Designing a minibinder against cytochrome c oxidase

The target is cytochrome c oxidase from Phaseoleae, possibly a single domain of it: MLVELFVFLNKARDAFYACLKKESDKNPTEIASVGLLYPLECKQCRNEYVKQCRSSWVKHFDRQYCQNKRVQTLLDDKGSTRGPSNIKPNT

The starting design is a minibinder of 92 residues: DEFRIAFLEAKIRRLERLARILREGGDPEEILRKLKELAEETGERMMDAAEFFKEEAMKNKGNEEGMKELIRDGIEFMMGMLELQVMKLRNN

This is the structural model for those sequences.
Amino acid sequence: MLVELFVFLNKARDAFYACLKKESDKNPTEIASVGLLYPLECKQCRNEYVKQCRSSWVKHFDRQYCQNKRVQTLLDDKGSTRGPSNIKPNT
Amino acid sequence: DEFRIAFLEAKIRRLERLARILREGGDPEEILRKLKELAEETGERMMDAAEFFKEEAMKNKGNEEGMKELIRDGIEFMMGMLELQVMKLRNN
């Protein structure tokens, strides 16, 4: 039972963060958590995600997303990096 | 992968025991310490989770109900991660 809820949560979470990538050209006016902002176009999937997920879990995932995005920005500033990765970006 | 599943299931049982101890009025800070020990044995993602929930729980120091809720959330999060990994190994 717990694992099935966790799988559902992961799908809703992934849909929200995929929306952030899809709508990256939109003005991010909505407030999530831990300083994360998102565009109004992603509000419906954000609402669905947080409706089914404990706020502490959402905050943890938002923090992880912001950390990963900061790392990606640093790598992009140094140019494309080709090489083996020890850790996949997600999970 | 029978051995990997057994190790993961043993960790899940340890988490279940900690959840029971928390419900029975166990010391929240001792439970957080044991969560950190289990996470160290497991890996980087579990350590990241353990540290996050410890930080959140300690923000609620003086609010025992809130602190217990966050510790429970952390235990169940870690259990969910391990149970998902077990499910993936069994379906592979």

The site is mostly helical. The target's Val3, Phe6, Trp57 and Phe61 form a hydrophobic patch, accompanied by polar Ser56, His60 and Gln64 and positively charged Arg54, Lys59 and Arg63. The binder meets this surface with its third and fourth helices. All structures and outcomes here are computed, and none of these binders has been made or measured.

1. What does Gly80Ala do in helix 4? The variant ranks higher than the start and becomes the best design so far. Glycine only grazes target Leu2 and Phe6, whereas alanine rests against Phe6. Binder Leu84 also reaches Phe6, although Met79 loses target Leu2. The added methyl group probably fills a small hydrophobic gap and may steady the helix.

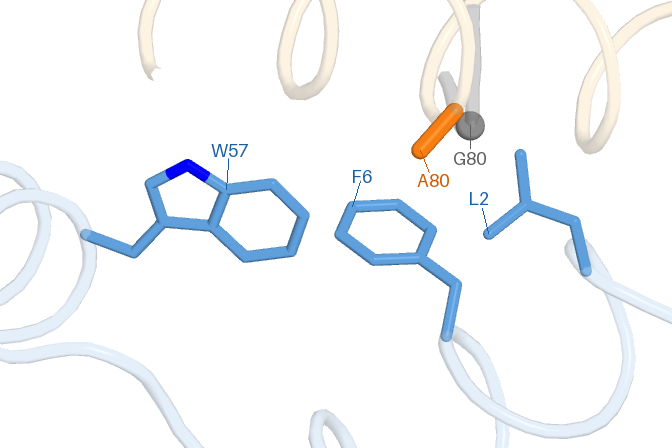
Gly80Ala is shown with the old residue in gray, the new one in orange and target Leu2, Phe6 and Trp57 in blue. Throughout, dashed lines are the polar contacts of just the one model drawn; the text goes by what most predictions agree on, which may be fewer bonds.

2. How does Leu70His + Glu83Phe fare? This helix 4 pair ranks far lower than the best design so far. Position 70 still just brushes target Ser56, and position 83 still lies against target Val3, but binder Met81 loses target Phe6. That small change hardly explains so large a drop, and neither edit can be singled out.

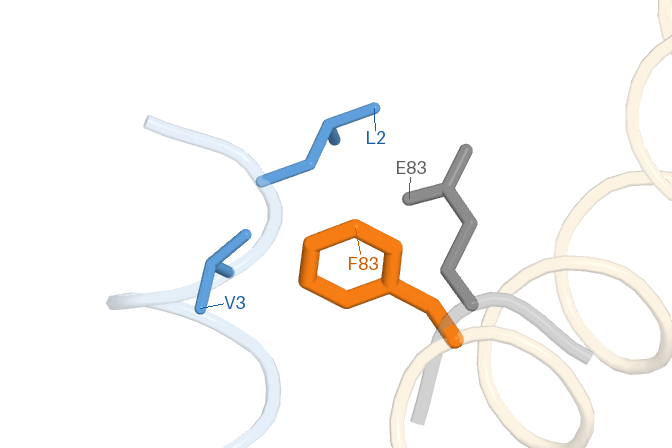
Glu83Phe appears with target Leu2 and Val3.

3. What follows from Phe77Leu in helix 4? It is predicted to diminish binding sharply. The phenylalanine ring nestles among target Phe6, Trp57, His60 and Phe61, and with leucine the binder cannot be placed reliably. In this version of the binder, the smaller side chain may fill the aromatic cluster too loosely.

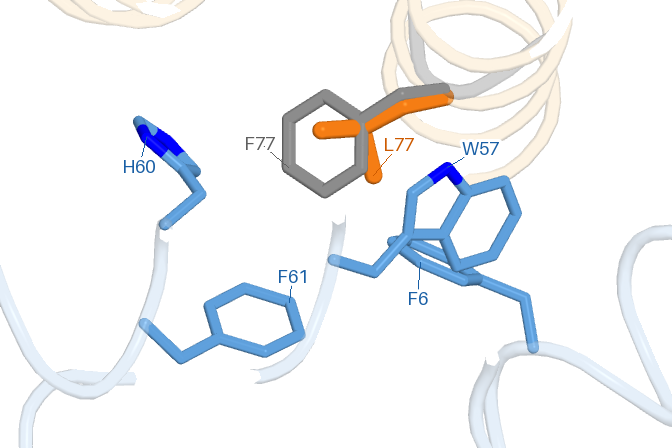
Phe77Leu is overlaid on the earlier pose with target Phe6, Trp57, His60 and Phe61.

4. Does Glu56Asp in helix 3 make a difference? It is predicted to be very harmful. Glutamate lies along target Lys59 and forms a salt bridge with it, while the variant has no dependable binding geometry. Aspartate keeps the charge but is one carbon shorter, so reach may matter here.

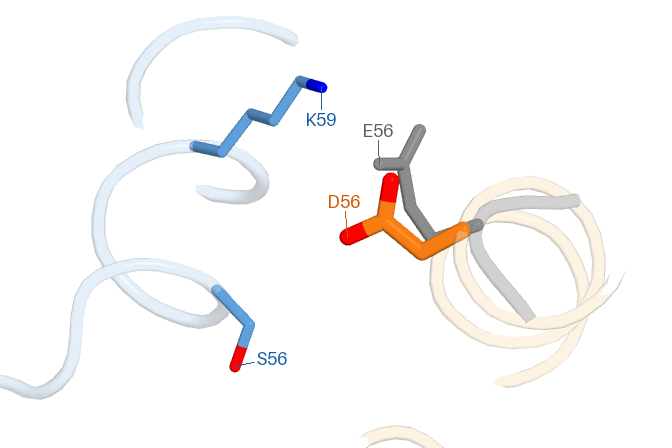
Glu56Asp is overlaid on the earlier pose with target Ser56 and Lys59.

5. Where does Phe77Met rank? It ranks far lower, and its placement on the target is uncertain. Methionine is hydrophobic but flexible, and in this background it may be a poor substitute for a flat ring against the target's aromatic cluster.

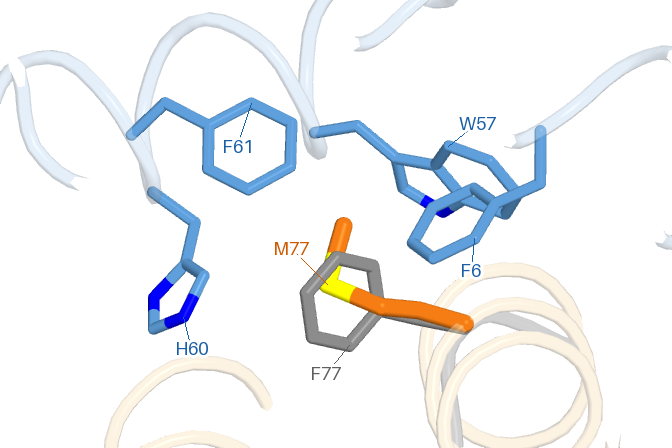
Phe77Met is set on the earlier pose among target Phe6, Trp57, His60 and Phe61.

6. What is the effect of Asp73Glu in helix 4? The edit is predicted to diminish binding. Glutamate retains aspartate's hydrogen bond to target Ser56, its backbone hydrogen bond to Trp57 and its contact with Arg54. However, the Arg54 salt bridge and the packing against Ser56 disappear, as does binder Asp48's hydrogen bond to target Gln64. The extra carbon probably carries the charge out of position.

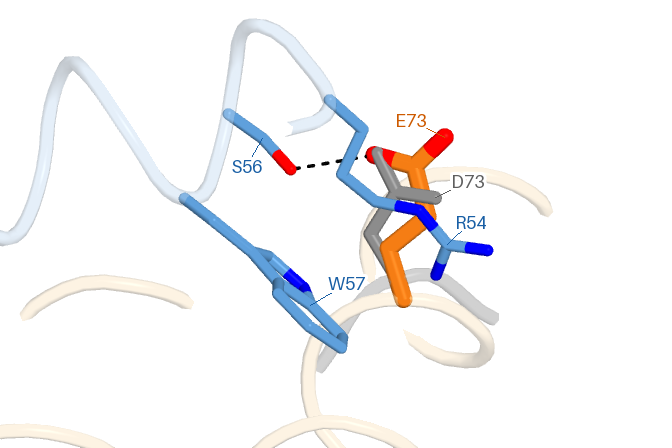
Asp73Glu appears with target Arg54, Ser56 and Trp57.

7. How does the binder respond to Ala49Arg in helix 3? It ranks much lower. Alanine sits at the very edge of contact with target His60, and arginine yields no trustworthy complex. A long side chain may crowd this spot, and its positive charge may also suit the basic site poorly.

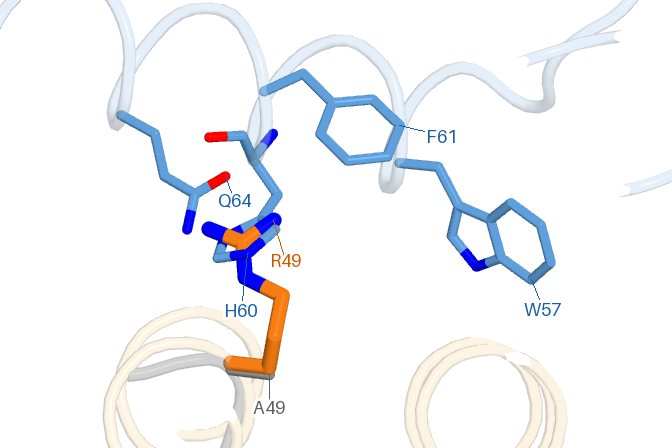
Ala49Arg is overlaid on the earlier pose with target Trp57, His60, Phe61 and Gln64.

8. What comes of Phe53Gln + Ala80Ile? The pair is predicted to be very harmful. Phe53, in helix 3, covers target Ser56 and Trp57, and Ala80 meets target Phe6, but their replacements cannot be located with confidence. Glutamine gives up an aromatic surface and isoleucine may overfill a small space, so either could be responsible.

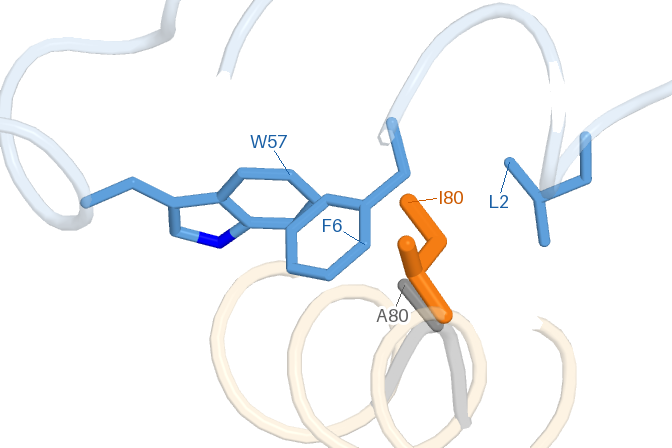
Ala80Ile is set on the earlier pose with target Leu2, Phe6 and Trp57.

9. How does Glu56Met compare with the best design so far? It ranks far lower, with no clear binding arrangement. Methionine has length but cannot form the salt bridge to target Lys59. Taken with Glu56Asp, this suggests that the position needs both charge and reach.

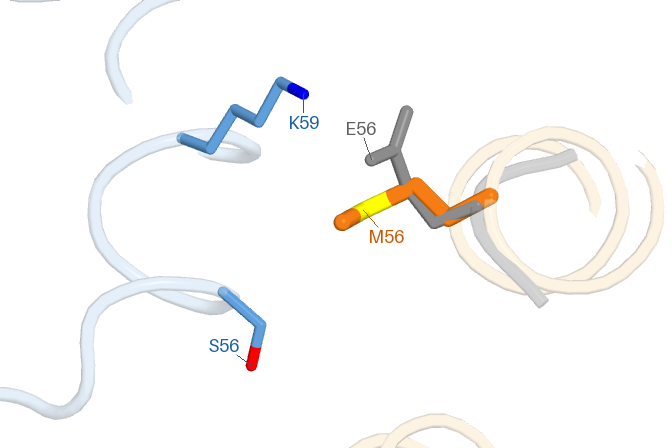
Glu56Met is overlaid on the earlier pose with target Ser56 and Lys59.

10. What happens with Ala49Lys + Leu84Met? Together they are predicted to diminish binding greatly, and the new contacts are uncertain. Lysine puts a long, positive chain near target His60, while methionine replaces a helix 4 leucine that leans on target Val3 and Phe6. The resemblance to Ala49Arg casts suspicion on lysine, but the effects are not separated.

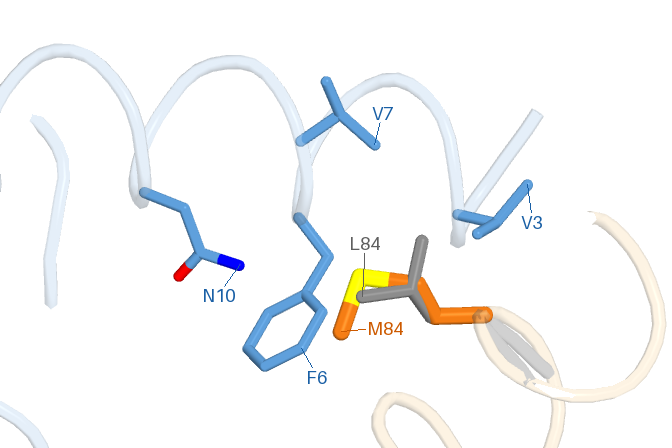
Leu84Met is set on the earlier pose with target Val3, Phe6, Val7 and Asn10.

11. Where does Glu56Arg + Met87Gly leave the design? It ranks far lower and lacks a reliable docking position. Arginine replaces the acidic partner of target Lys59 with a like charge. Glycine removes the side chain that meets target Val3 and may loosen helix 4. Both edits could contribute.

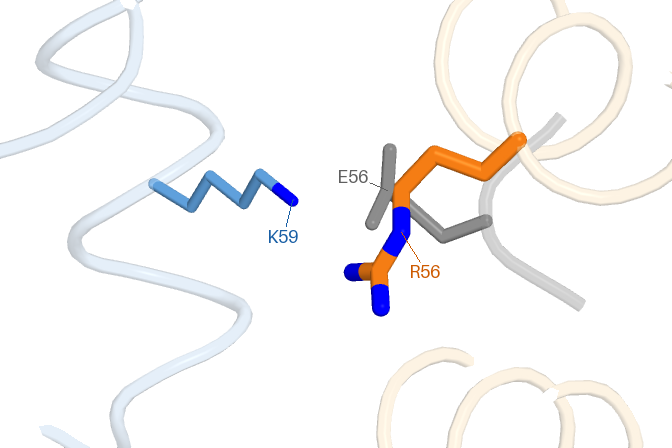
Glu56Arg is overlaid on the earlier pose with target Lys59.

12. What does Thr42Ser + Phe77Leu bring? The combination is predicted to be very harmful, leaving the binder's position in doubt. Thr42, in helix 2, has no consistent target contact, whereas Phe77 occupies the aromatic cluster. The result resembles that of Phe77Leu alone, with no sign of rescue by serine.

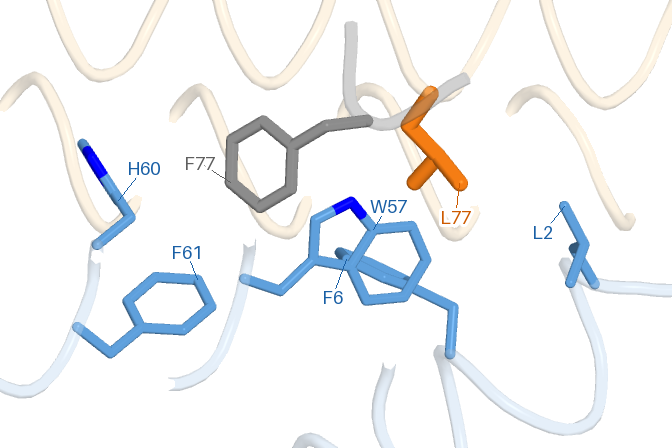
Phe77Leu appears with target Leu2, Phe6, Trp57, His60 and Phe61.

13. How does Lys59Arg + Glu76Lys turn out? It ranks much lower, and no convincing complex emerges. The binder's Lys59, in helix 3, lies near the target's own Lys59, and arginine would preserve that pairing of like charges. Glu76, in helix 4, forms a salt bridge with target Arg54. Reversing that charge seems the likelier cause, though it is not tested alone.

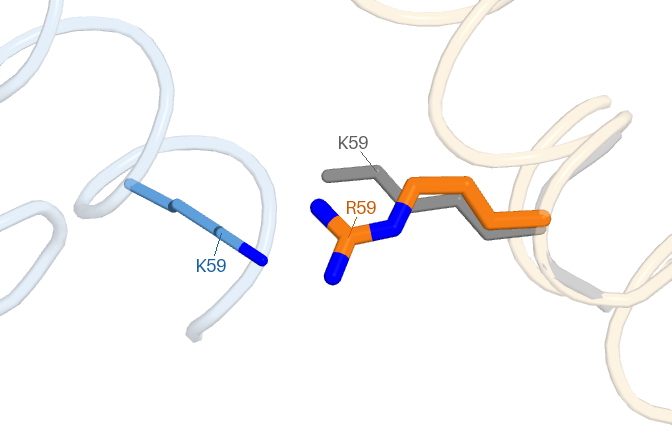
Binder Lys59Arg is set on the earlier pose beside target Lys59.

14. What is expected of Phe52His in helix 3? It is predicted to diminish binding severely. Phenylalanine spreads across target Lys59, His60 and Arg63, while the histidine variant cannot be positioned with any certainty. A smaller, more polar ring probably makes a poorer cover for His60 and the hydrocarbon stems of the two basic residues.

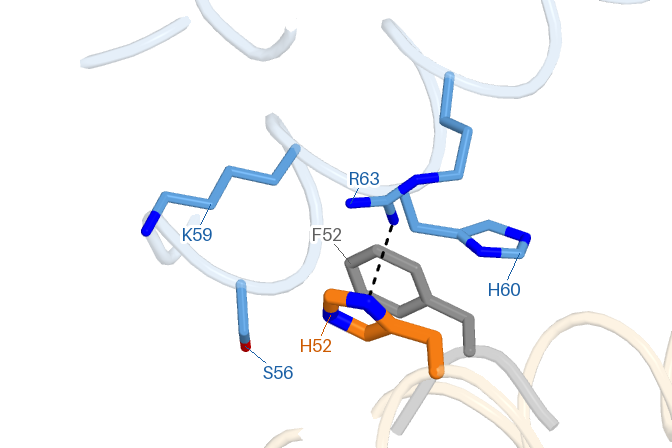
Phe52His appears with target Ser56, Lys59, His60 and Arg63.

15. Does Lys61Arg + Met79Leu change the ranking? The variant ranks higher, and both edits join Gly80Ala in the best design so far. Neither position 61, in a loop, nor position 79, in helix 4, contacts the target steadily before or after, so contacts do not explain the gain. An effect on the binder's own fold is possible.

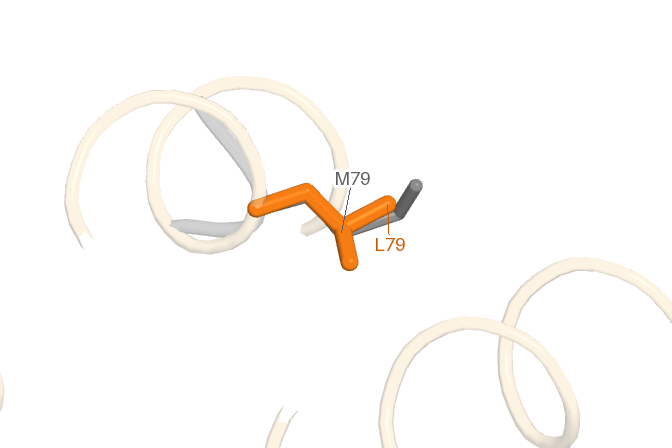
Met79Leu is shown with no target residue near enough to draw.

16. What results from Ile21Met + Phe77Leu? The pair is predicted to boost binding and is carried forward. Position 21, in helix 1, has no lasting target contact with either residue. Leu77 keeps target Phe6, Trp57 and His60 but gives up Phe61, while binder Phe53 gains target His60. Since Phe77Leu ranks far lower in variants 3 and 12, its effect appears to depend on the rest of the binder. Met21, Arg61 or Leu79 may accommodate it, but their roles are not isolated.

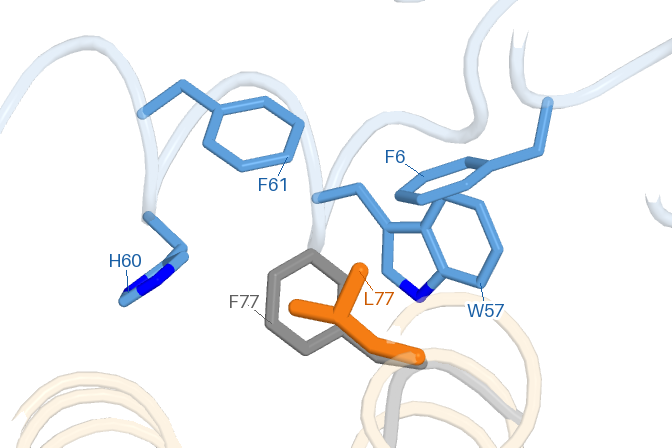
Phe77Leu appears among target Phe6, Trp57, His60 and Phe61.

17. What does Lys11Gln do in helix 1? It is predicted to be harmless, ranking about level with the best design so far, and is not kept. Neither side chain engages the target consistently, which may be why removing the charge matters little.

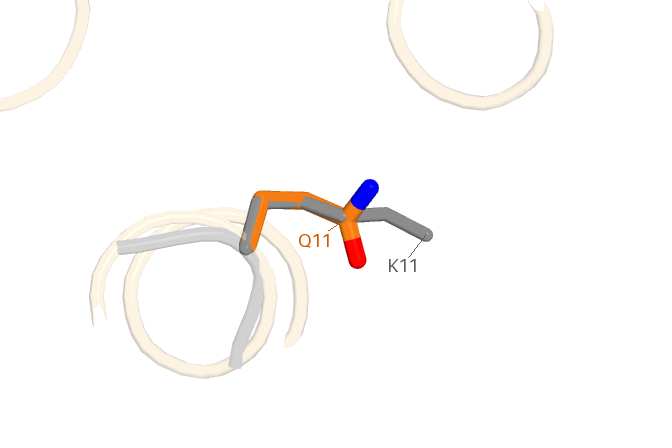
Lys11Gln is shown with the old binder overlaid on the new pose and no target residue near enough to draw.

18. How does Ala49His fare? It ranks lower. Where alanine only skims target His60, histidine presses against it and forms a hydrogen bond, but binder Leu77 loses its own contact with His60. As with arginine and lysine here, added bulk may disturb the surrounding fit, outweighing the new bond.

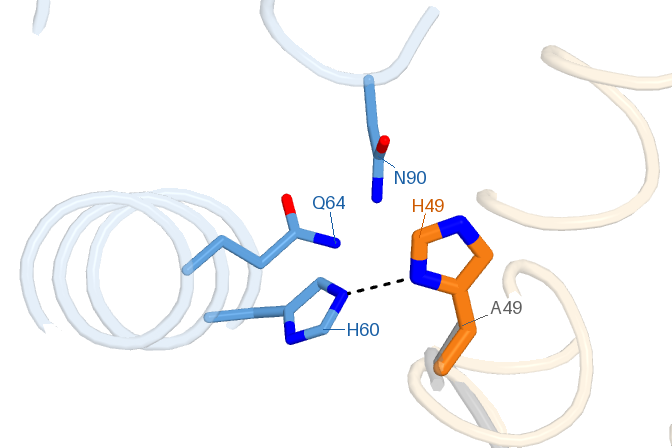
Ala49His appears with target His60, Gln64 and Asn90.

19. What is the effect of Arg45Pro + Asp48Asn in helix 3? These edits are predicted to be very harmful, and the bound arrangement is unresolved. Arg45 has no regular target partner, but proline may distort the helix. Asparagine could alter the hydrogen bond that Asp48 makes to target Gln64. Either might account for the drop.

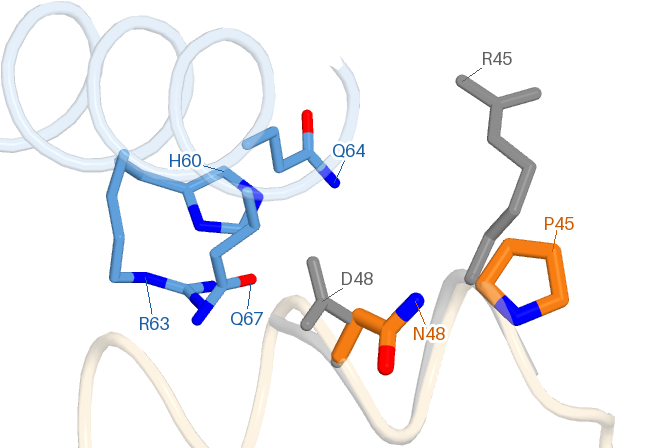
Arg45Pro + Asp48Asn is overlaid on the earlier pose with target His60, Arg63, Gln64 and Gln67.

The best design overall is variant 16, which carries Ile21Met + Lys61Arg + Phe77Leu + Met79Leu + Gly80Ala. It ranks far higher than the start, and its interface is predicted with confidence.

Its sequence is: DEFRIAFLEAKIRRLERLARMLREGGDPEEILRKLKELAEETGERMMDAAEFFKEEAMKNRGNEEGMKELIRDGIELMLAMLELQVMKLRNN

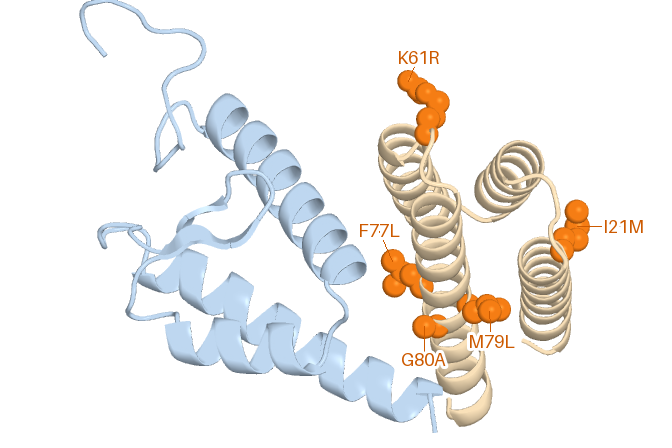
The final complex has the target in pale blue, the binder in pale orange and the side chains that differ from the start as orange spheres.

Against this target, the predictions favor a closely fitted hydrophobic face on helix 4. A small Ala80 joins Met81 and Leu84 against target Phe6, while Leu84 and Met87 cover target Val3. Position 77 takes a hydrophobic side chain among target Phe6, Trp57 and His60, with leucine favored only in the company of the other final edits. On helix 3, the rings of Phe52 and Phe53 extend this surface across target Trp57, Lys59, His60 and Arg63.

Around that face, the predictions favor acids of suitable length: Glu56 for target Lys59, Asp73 and Glu76 for target Arg54, and Asp48 for target Gln64, although positions 48 and 76 are changed only in paired edits. They argue against swapping aspartate and glutamate at binder positions 56 and 73, removing or reversing the salt-bridging charges, placing a polar ring at 52 or adding bulk at 49.